# Side-chain changes in a nanobody against a DUF427 protein

The target was a DUF427 domain-containing protein, possibly a single domain of it.

Target sequence: MAKAMWNGQTVAESESFETVEGNIYFPEESVKREFLRPSSTSSSCPWKGQARYFTLLVDGQENPDAAWYYPDPKPAARSVKHHIAFWRGVEVSK

Its site combined loop residues, including Glu21, Pro46, Trp47, Trp87 and Arg88, with strand residues such as Asn23 and Trp68 and the helical Arg78. The binder was a nanobody (VHH).

Starting nanobody: QVQLQESGGGLVQAGGSLRLSCAKSGRTFSRYTIGWFRQAPGKEREFVAAIEWNGGSTNYADSVKGRFTILRDKGMNTAYLQMNSLEPEDTAVYYCAAFVMDREAPGQLVFWGQGTQVTVSS

Predicted starting complex, target first:
């Protein structure tokens, strides 16, 4: 069971997940969308592709760009398609 | 600030084996991945393999899975690409890269080596 917590709330929880480069990627349907806000931030990985971001907003507190995903991952990273990972103080356990 | 030096390239017969090395020096980061890429003449550079430095997890391109193994030696600050069952289509310049993983946000740092030639003859 993988779980992501921030500001006292569970933002994602799933029995199925992917692990890539030591990061846990949650199925997008397991993430509580009410805590996600759009972000214009993007980044590029030479072997995973273009990453997009969400800001977490939980009980009035913002954590900018604390979630990321690859909407169209490159072939070697296809397993993370439709998955979301967390960083920047989000507590992730399994 | 990070220097990567590849070695171990050369000419090898089809079916043979070769081991590439990538020595990393310079600035140290808390989290990073070492990867190998290759580029054949007239083609785009393609991913080969990657190893996350601390935990040792690996990822491979489909075309090399089962034939190539990426390894690291933390004490020598060096990554290796063991290439077995080499085929003529593996002929390329092989590049080592270091991906700093402190942030995957805009401005992520990627450092490249100069490349080493691998030629597989039939």
């Amino acid at each position: 069971m993988a779980k992501a917590m921030w500001n006292g709330q569970t933002v994602a929880e799933s029995e199925s997940f992917e692990t890539v480069e030591g990061n846990i990627y949650f199925p997008e349907e397991s993430v509580k969308r009410e805590f996600l806000r759009p972000s214009s931030t993007s980044s590029s990985c030479p072997w995973k592709g273009q990453a997009r971001y969400f800001t977490l907003l939980v009980d009035g507190q913002e954590n900018p760009d604390a979630a990321w995903y690859y909407p169209d991952p490159k072939p070697a990273a296809r397993s993370v398609k439709h998955h979301i990972a967390f960083w920047r103080g989000v507590e992730v356990s399994k | 600030q990070v220097q990567l030096q590849e070695s171990g390239g050369g000419l090898v017969q089809a079916g043979g084996s070769l081991r590439l090395s990538c020595a990393k020096s310079g600035r140290t980061f808390s989290r990073y991945t070492i990867g190998w890429f290759r580029q054949a003449p007239g083609k785009e550079r393609e991913f080969v393999a990657a190893i996350e430095w601390n935990g040792g997890s690996t990822n491979y391109a489909d075309s090399v899975k089962g034939r190539f193994t990426i390894l690291r030696d933390k004490g020598m600050n060096t990554a290796y690409l063991q290439m077995n069952s080499l085929e003529p289509e593996d002929t390329a310049v092989y590049y080592c890269a270091a991906f700093v993983m402190d942030r995957e946000a805009p401005g992520q740092l990627v450092f490249w080596g100069q490349g080493t030639q691998v030629t597989v003859s039939s």

Numbering runs sequentially along each chain and follows no antibody scheme. All structures and outcomes here came from computational prediction and may not reflect real binding.

In the starting model, the nanobody's CDR1 hydrogen-bonded to target Glu21 and Asn23. Framework, CDR2 and CDR3 side chains gathered around target Pro46 and Trp47, and CDR3 also reached target Tyr53 and Trp87. Each variant was built on the best design so far, called the reference, and compared with it. Every change was made in the nanobody.

## Arg103Glu + Glu104Asp

When Arg103Glu + Glu104Asp was applied, binding was predicted to strengthen. In CDR3, Arg103 had packed against target Trp87, whereas Glu103 hydrogen-bonded to the backbone of target Arg88. Position 104 went from grazing target Trp68 and Trp87 to making no lasting contact.

The pose shifted too: nanobody Met101 settled against those tryptophans, Gly107 made a backbone hydrogen bond to target Tyr53, and Ala105 left target Trp87. Removing a positive charge near target Arg88 may have helped, although neither change was tested alone. This variant became the reference.

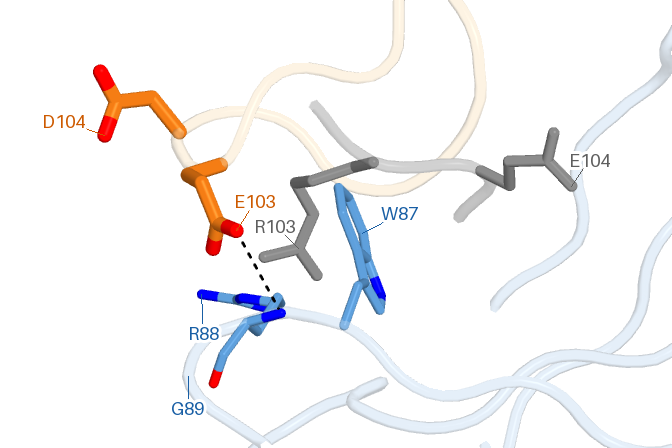
Arg103Glu + Glu104Asp near target Trp87, Arg88 and Gly89, with old side chains in gray, new ones in orange and target residues in blue. Dashes in these pictures mark polar contacts in a single prediction; the text counts only contacts that most of the models share.

## Phe99Met + Gln108Arg

Against the reference, Phe99Met + Gln108Arg won on predicted affinity. Met99 in CDR3 packed on target Pro46 and Trp47 as Phe99 had, and its flexible chain may have fitted their rings better. Position 108 traded faint contacts with target Glu21, Cys45 and Lys48 for faint ones with target Thr41, Ser43 and Ser44. Nanobody Gly107 lost its hydrogen bond, so the contacts did not readily explain the gain. Both changes were carried forward.

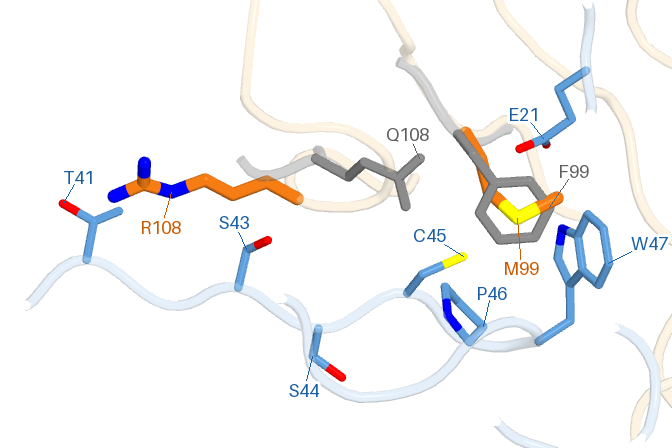
Phe99Met + Gln108Arg with target Ser43, Ser44, Pro46 and Trp47.

## Thr33His + Arg108Leu

Following Thr33His + Arg108Leu, the nanobody was expected to bind far less tightly. Thr33 in CDR1 had hydrogen-bonded to and packed against target Glu21, while Arg108 had only brushed the target. The variant could not be placed reliably, leaving its contacts unknown. A bulky ring replacing the small hydroxyl-bearing side chain was a plausible cause.

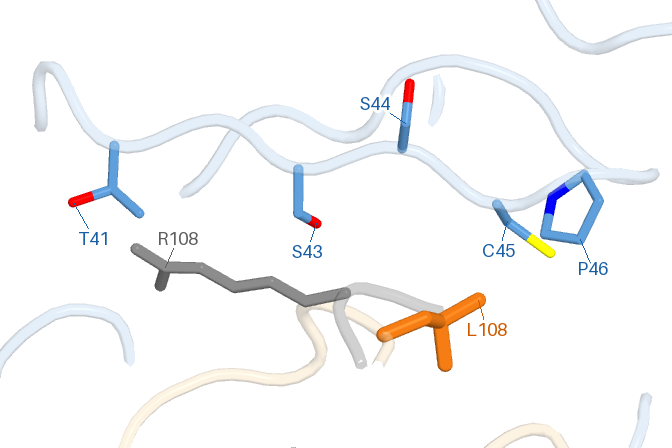
Arg108Leu near target Thr41, Ser43 and Ser44.

## Met99Thr + Pro106Asn

The Met99Thr + Pro106Asn pair sharply reduced predicted affinity. Thr99 hardly reached target Pro46 and lost methionine's packing on target Trp47. In CDR3, Pro106 had skimmed target Ser43 and Tyr53, whereas Asn106 hydrogen-bonded to Tyr53 and packed on target Trp68 and Trp87. Nanobody Glu103 also packed on target Arg88. These additions apparently could not make up for the lost nonpolar packing at 99.

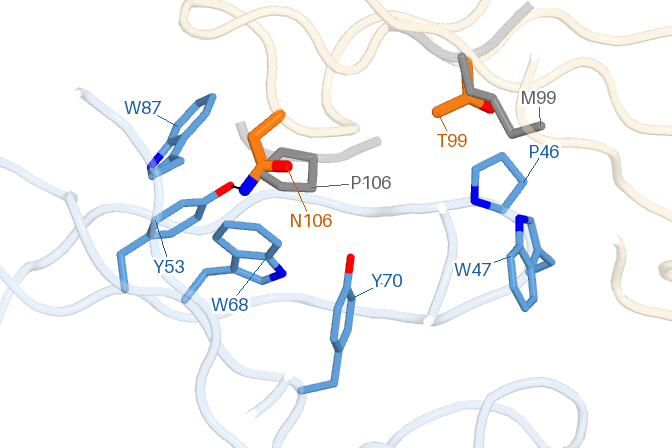
Met99Thr + Pro106Asn with target Pro46, Trp47, Tyr53, Trp68 and Trp87.

## Arg31Val + Val110Leu

With Arg31Val + Val110Leu, computed binding went down steeply. Arg31 in CDR1 had hydrogen-bonded to target Asn23 and the backbone of target Glu21, which valine's side chain cannot do. Val110 in CDR3 had rested on target Pro46. No dependable pose emerged, and either change could have been responsible.

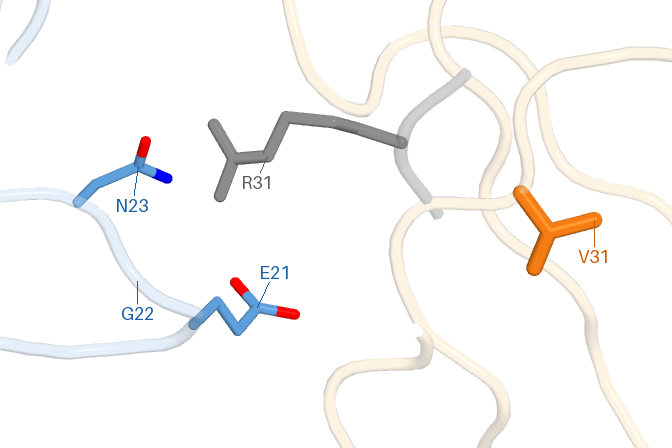
Arg31Val laid onto the reference pose beside target Glu21, Gly22 and Asn23.

## Asn59Pro + Gly107Arg

For this nanobody, Asn59Pro + Gly107Arg greatly hindered predicted binding. Pro59 in CDR2 still packed on target Trp47. Gly107 in CDR3 had just touched target Ser44, and Arg107 formed a salt bridge with target Asp65. However, nanobody Arg31 lost its hydrogen bond to target Asn23, Thr33 its packing on target Glu21, and Phe37 its packing on target Trp47. Adding proline and removing glycine both restrict the backbone, which may have disturbed the wider fit.

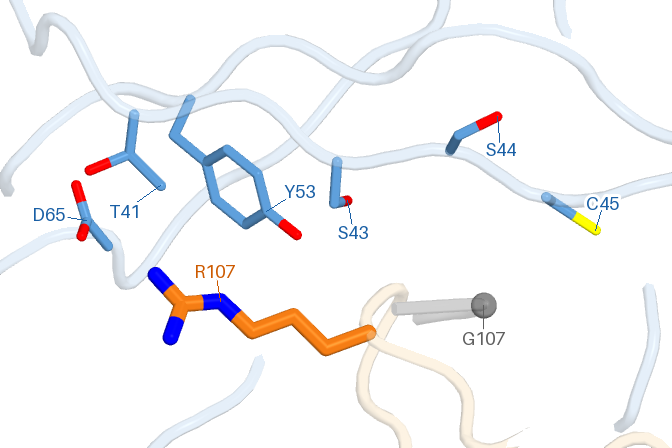
Asn59Pro's companion change, Gly107Arg, near target Ser44, Tyr53 and Asp65.

## Arg31Ile + Met101Gln

When Arg31Ile + Met101Gln was applied, modelled binding weakened greatly. Ile31 lost arginine's hydrogen bonds, and Gln101 in CDR3 lost the packing that Met101 made on target Glu21 in this reference. Neither new residue held a contact. Nanobody Tyr32 took over hydrogen bonding to target Asn23 and the Glu21 backbone, but Thr33 stopped packing on target Glu21. The replacement network seemed a poor substitute.

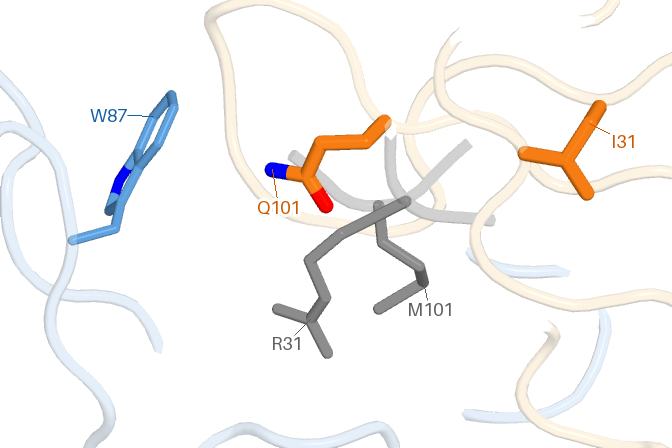
Arg31Ile + Met101Gln with target Trp87.

## Glu52Phe + Pro106Ile

Against the reference, Glu52Phe + Pro106Ile roughly tied on predicted affinity. Phe52 in CDR2 kept glutamate's packing on target Glu21 and extended it to target Gly22, while nanobody Thr33 lost its own packing on target Glu21. Ile106 only grazed target Thr41 and Arg88. Removing an acid beside another acid thus brought no evident net benefit, and the reference stayed.

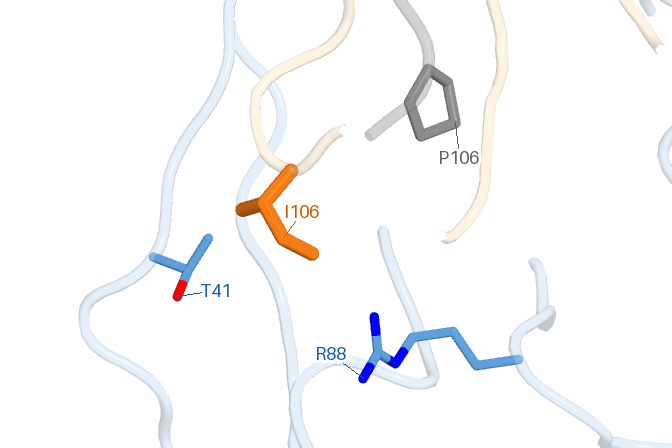
Pro106Ile near target Thr41 and Arg88.

## Thr33Ile + Asp102Glu

Following Thr33Ile + Asp102Glu, the nanobody was predicted to bind less tightly. Ile33 packed on target Glu21 but had no hydroxyl to hydrogen-bond with it, and nanobody Arg31 lost its bond to target Asn23. Position 102 in CDR3 lightly touched target Trp87 both before and after, making the loss of threonine the likelier cause.

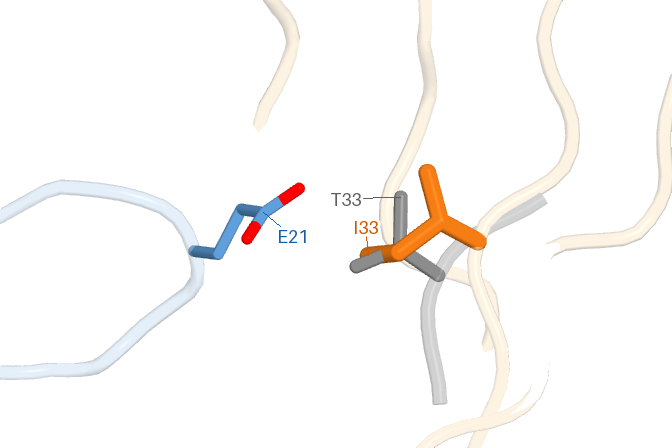
Thr33Ile beside target Glu21.

## Pro106Leu + Arg108Ala

The Pro106Leu + Arg108Ala pair was about neutral for predicted affinity and was not kept. Leu106 gained packing on target Trp87, and Ala108 remained in slight contact with target Ser43 and Ser44. Nanobody Glu103 engaged target Arg88 through packing and a backbone hydrogen bond, while Thr33 lost its packing on target Glu21. Arginine at 108 appeared dispensable, at least in this combination.

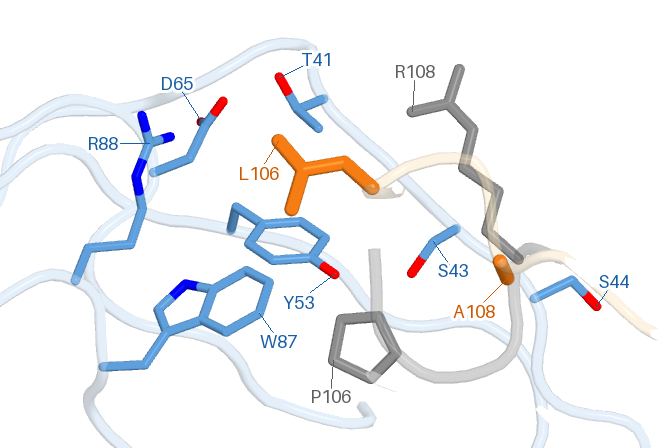
Pro106Leu + Arg108Ala with target Ser43, Ser44, Trp87 and Arg88.

## Arg31Ile + Ser57Ile

With Arg31Ile + Ser57Ile, expected binding dropped sharply, and the model found no trustworthy pose. Ser57 in CDR2 had only skimmed target Glu21 and Gly22. Arg31 had now been replaced alongside several different partners, always with a large predicted loss, suggesting that its long, hydrogen-bonding side chain mattered.

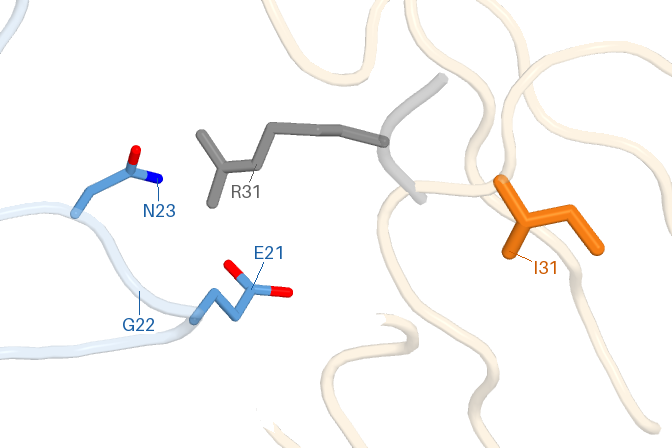
Arg31Ile laid onto the reference pose beside target Glu21, Gly22 and Asn23.

## Asn59Met + Val110Leu

For this nanobody, Asn59Met + Val110Leu severely hindered computed binding. Yet Met59 still packed on target Trp47 and Leu110 on target Pro46, so the contacts offered no explanation. Both positions had also been changed in earlier variants with large predicted losses, and the blame could not be divided.

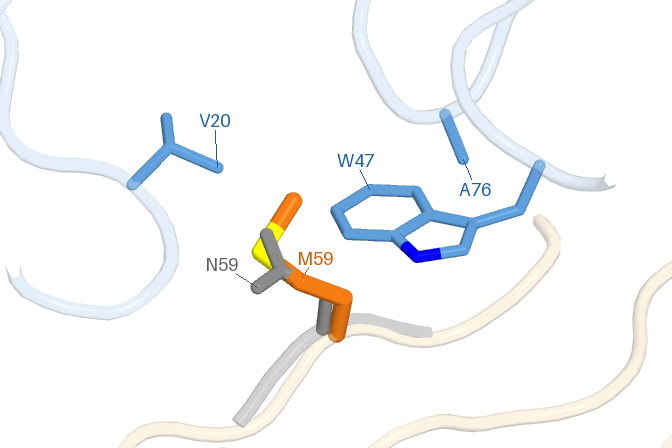
Asn59Met with target Val20, Trp47 and Ala76.

## Glu52Tyr + Val110Phe

When Glu52Tyr + Val110Phe was applied, binding was expected to weaken. Tyr52 packed on target Glu21 and Gly22, and nanobody Thr33 lost its packing there, just as with Phe52. Phe110 stayed on target Pro46, and nanobody Ala105 gained contact with target Trp87. Since Phe52 had been tolerated, suspicion fell on position 110. Bulk alone would not explain it, however, because the Leu110 variants had fared worse.

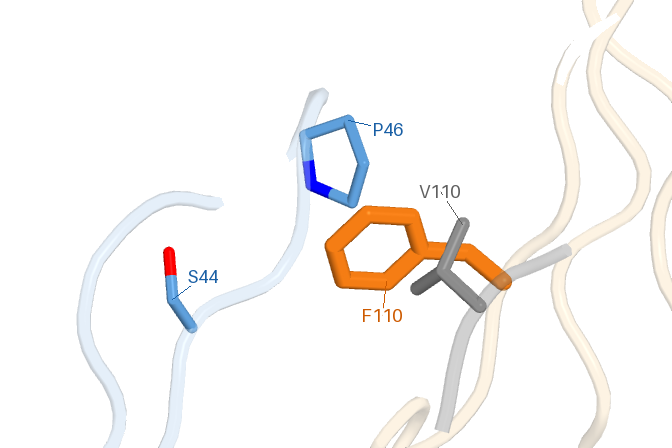
Val110Phe near target Ser44 and Pro46.

## Glu103Asp + Pro106Val

Against the reference, Glu103Asp + Pro106Val came out about level on predicted affinity. Glu103 had only brushed target Trp87 in this reference, whereas Asp103 packed on target Arg88. Val106 packed on target Trp87. Either acid seemed acceptable at 103, and nonpolar contact from 106 again brought no net gain. Neither change was kept.

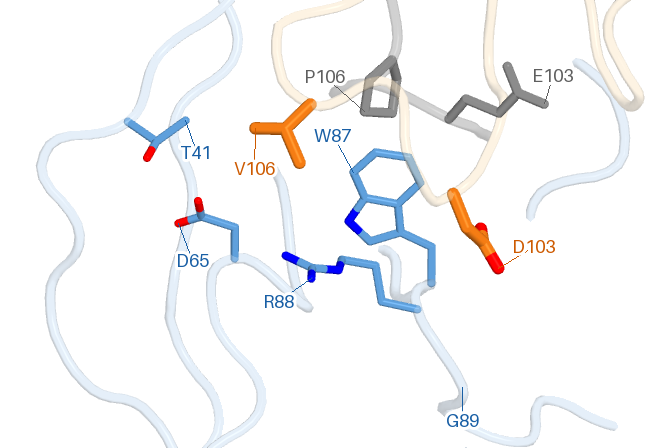
Glu103Asp + Pro106Val near target Trp87 and Arg88.

## Val100Ile + Pro106Gly

Following Val100Ile + Pro106Gly, the nanobody was predicted to bind more tightly. Position 100 in CDR3 had no persistent target contact before or after, and Gly106 gave up proline's faint contacts. Nanobody Glu103 gained packing on target Arg88, but that had also appeared in variants that did not improve. The benefit was presumably indirect, through greater loop freedom or better packing within the nanobody. This variant became the reference.

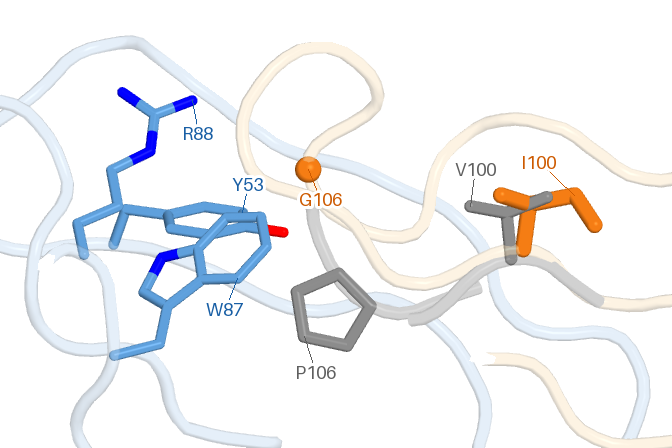
Val100Ile + Pro106Gly with target Tyr53, Trp87 and Arg88.

## Glu52Lys + Asp102Pro

The Glu52Lys + Asp102Pro pair greatly reduced modelled affinity. Lys52 kept the packing on target Glu21 and added a hydrogen bond to its backbone, while Pro102 lost aspartate's light touch on target Trp87. The pose shifted, bringing nanobody Asp104 and Ala105 onto target Trp87, and Ala105 onto target Trp68 as well. Meanwhile, nanobody Arg31 lost its hydrogen bonds and Thr33 its packing. Disrupting CDR1 probably outweighed any benefit of a positive charge near target Glu21.

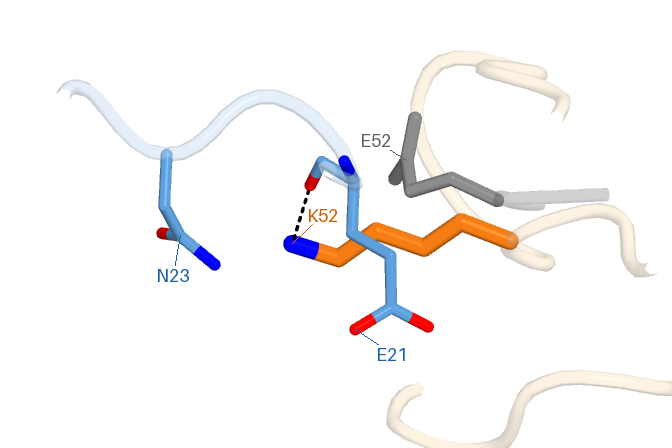
Glu52Lys beside target Glu21 and Asn23.

## Gly55Asp + Ala105Arg

With Gly55Asp + Ala105Arg, predicted binding stayed essentially flat. Asp55 in CDR2 just reached target Gly22, where glycine had made no stable contact. Position 105 in CDR3 remained clear of the target. Both new charges probably faced mostly solvent, and the reference stood.

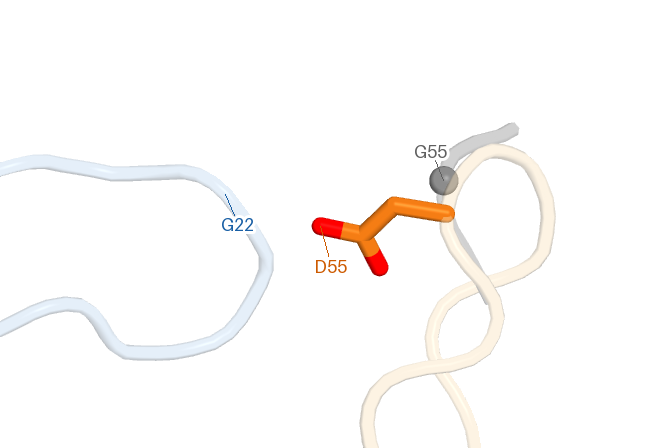
Gly55Asp near target Gly22.

## Tyr32Phe + Val110Thr

For this nanobody, Tyr32Phe + Val110Thr was roughly neutral for computed binding. Position 32 in CDR1 held no target contact with either ring. Thr110, close to valine in size and branching, preserved the packing on target Pro46, suggesting that shape mattered more than strict hydrophobicity. Nanobody Met101 gained packing on target Asn23 and Arg108 a hydrogen bond to target Tyr53, without net benefit. The changes were not adopted.

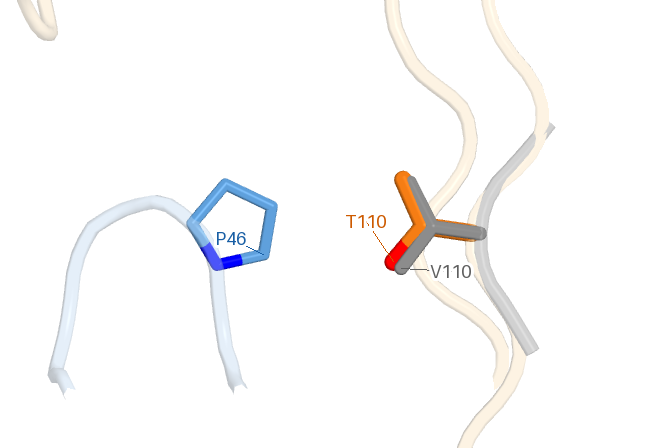
Val110Thr beside target Pro46.

## The final design and what the predictions favored

The best design carried Phe99Met + Val100Ile + Arg103Glu + Glu104Asp + Pro106Gly + Gln108Arg, all in CDR3. It was predicted to bind far better than the start, with a confidently modelled interface.

Final nanobody: QVQLQESGGGLVQAGGSLRLSCAKSGRTFSRYTIGWFRQAPGKEREFVAAIEWNGGSTNYADSVKGRFTILRDKGMNTAYLQMNSLEPEDTAVYYCAAMIMDEDAGGRLVFWGQGTQVTVSS

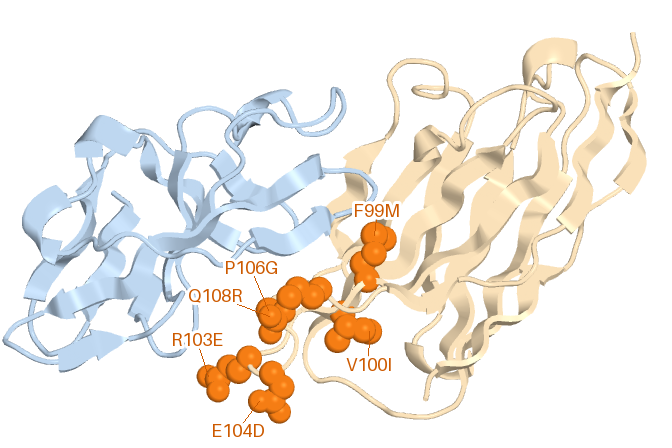
The final complex, with the target in pale blue, the nanobody in pale orange and side chains that differ from the start as orange spheres.

Target Pro46 and Trp47 formed the nonpolar center of the interface, covered by nanobody Phe37, Phe47, Ala50, Asn59, Met99, Val110 and Trp112. The predictions favored a long nonpolar side chain at 99, a small branched one at 110, and keeping asparagine at 59. At target Glu21 and Asn23, they favored the hydrogen-bond donors Arg31 and Thr33.

Around this center, nanobody Met101 lay on target Trp68 and Trp87, and an acid at 103 suited the neighborhood of target Arg88. Framework Asp62 formed a salt bridge with target Arg78, with the like-charged nanobody Lys65 close by, though neither was varied. Position 106 accepted several side chains and did best as glycine together with Ile100.

Because changes came in pairs, these preferences remained inferences. The predictions argued against nonpolar replacements at 31 or 33, histidine at 33, threonine at 99, larger residues at 110, and new peripheral contacts made at the expense of the CDR1 hydrogen bonds or the packing on target Pro46 and Trp47.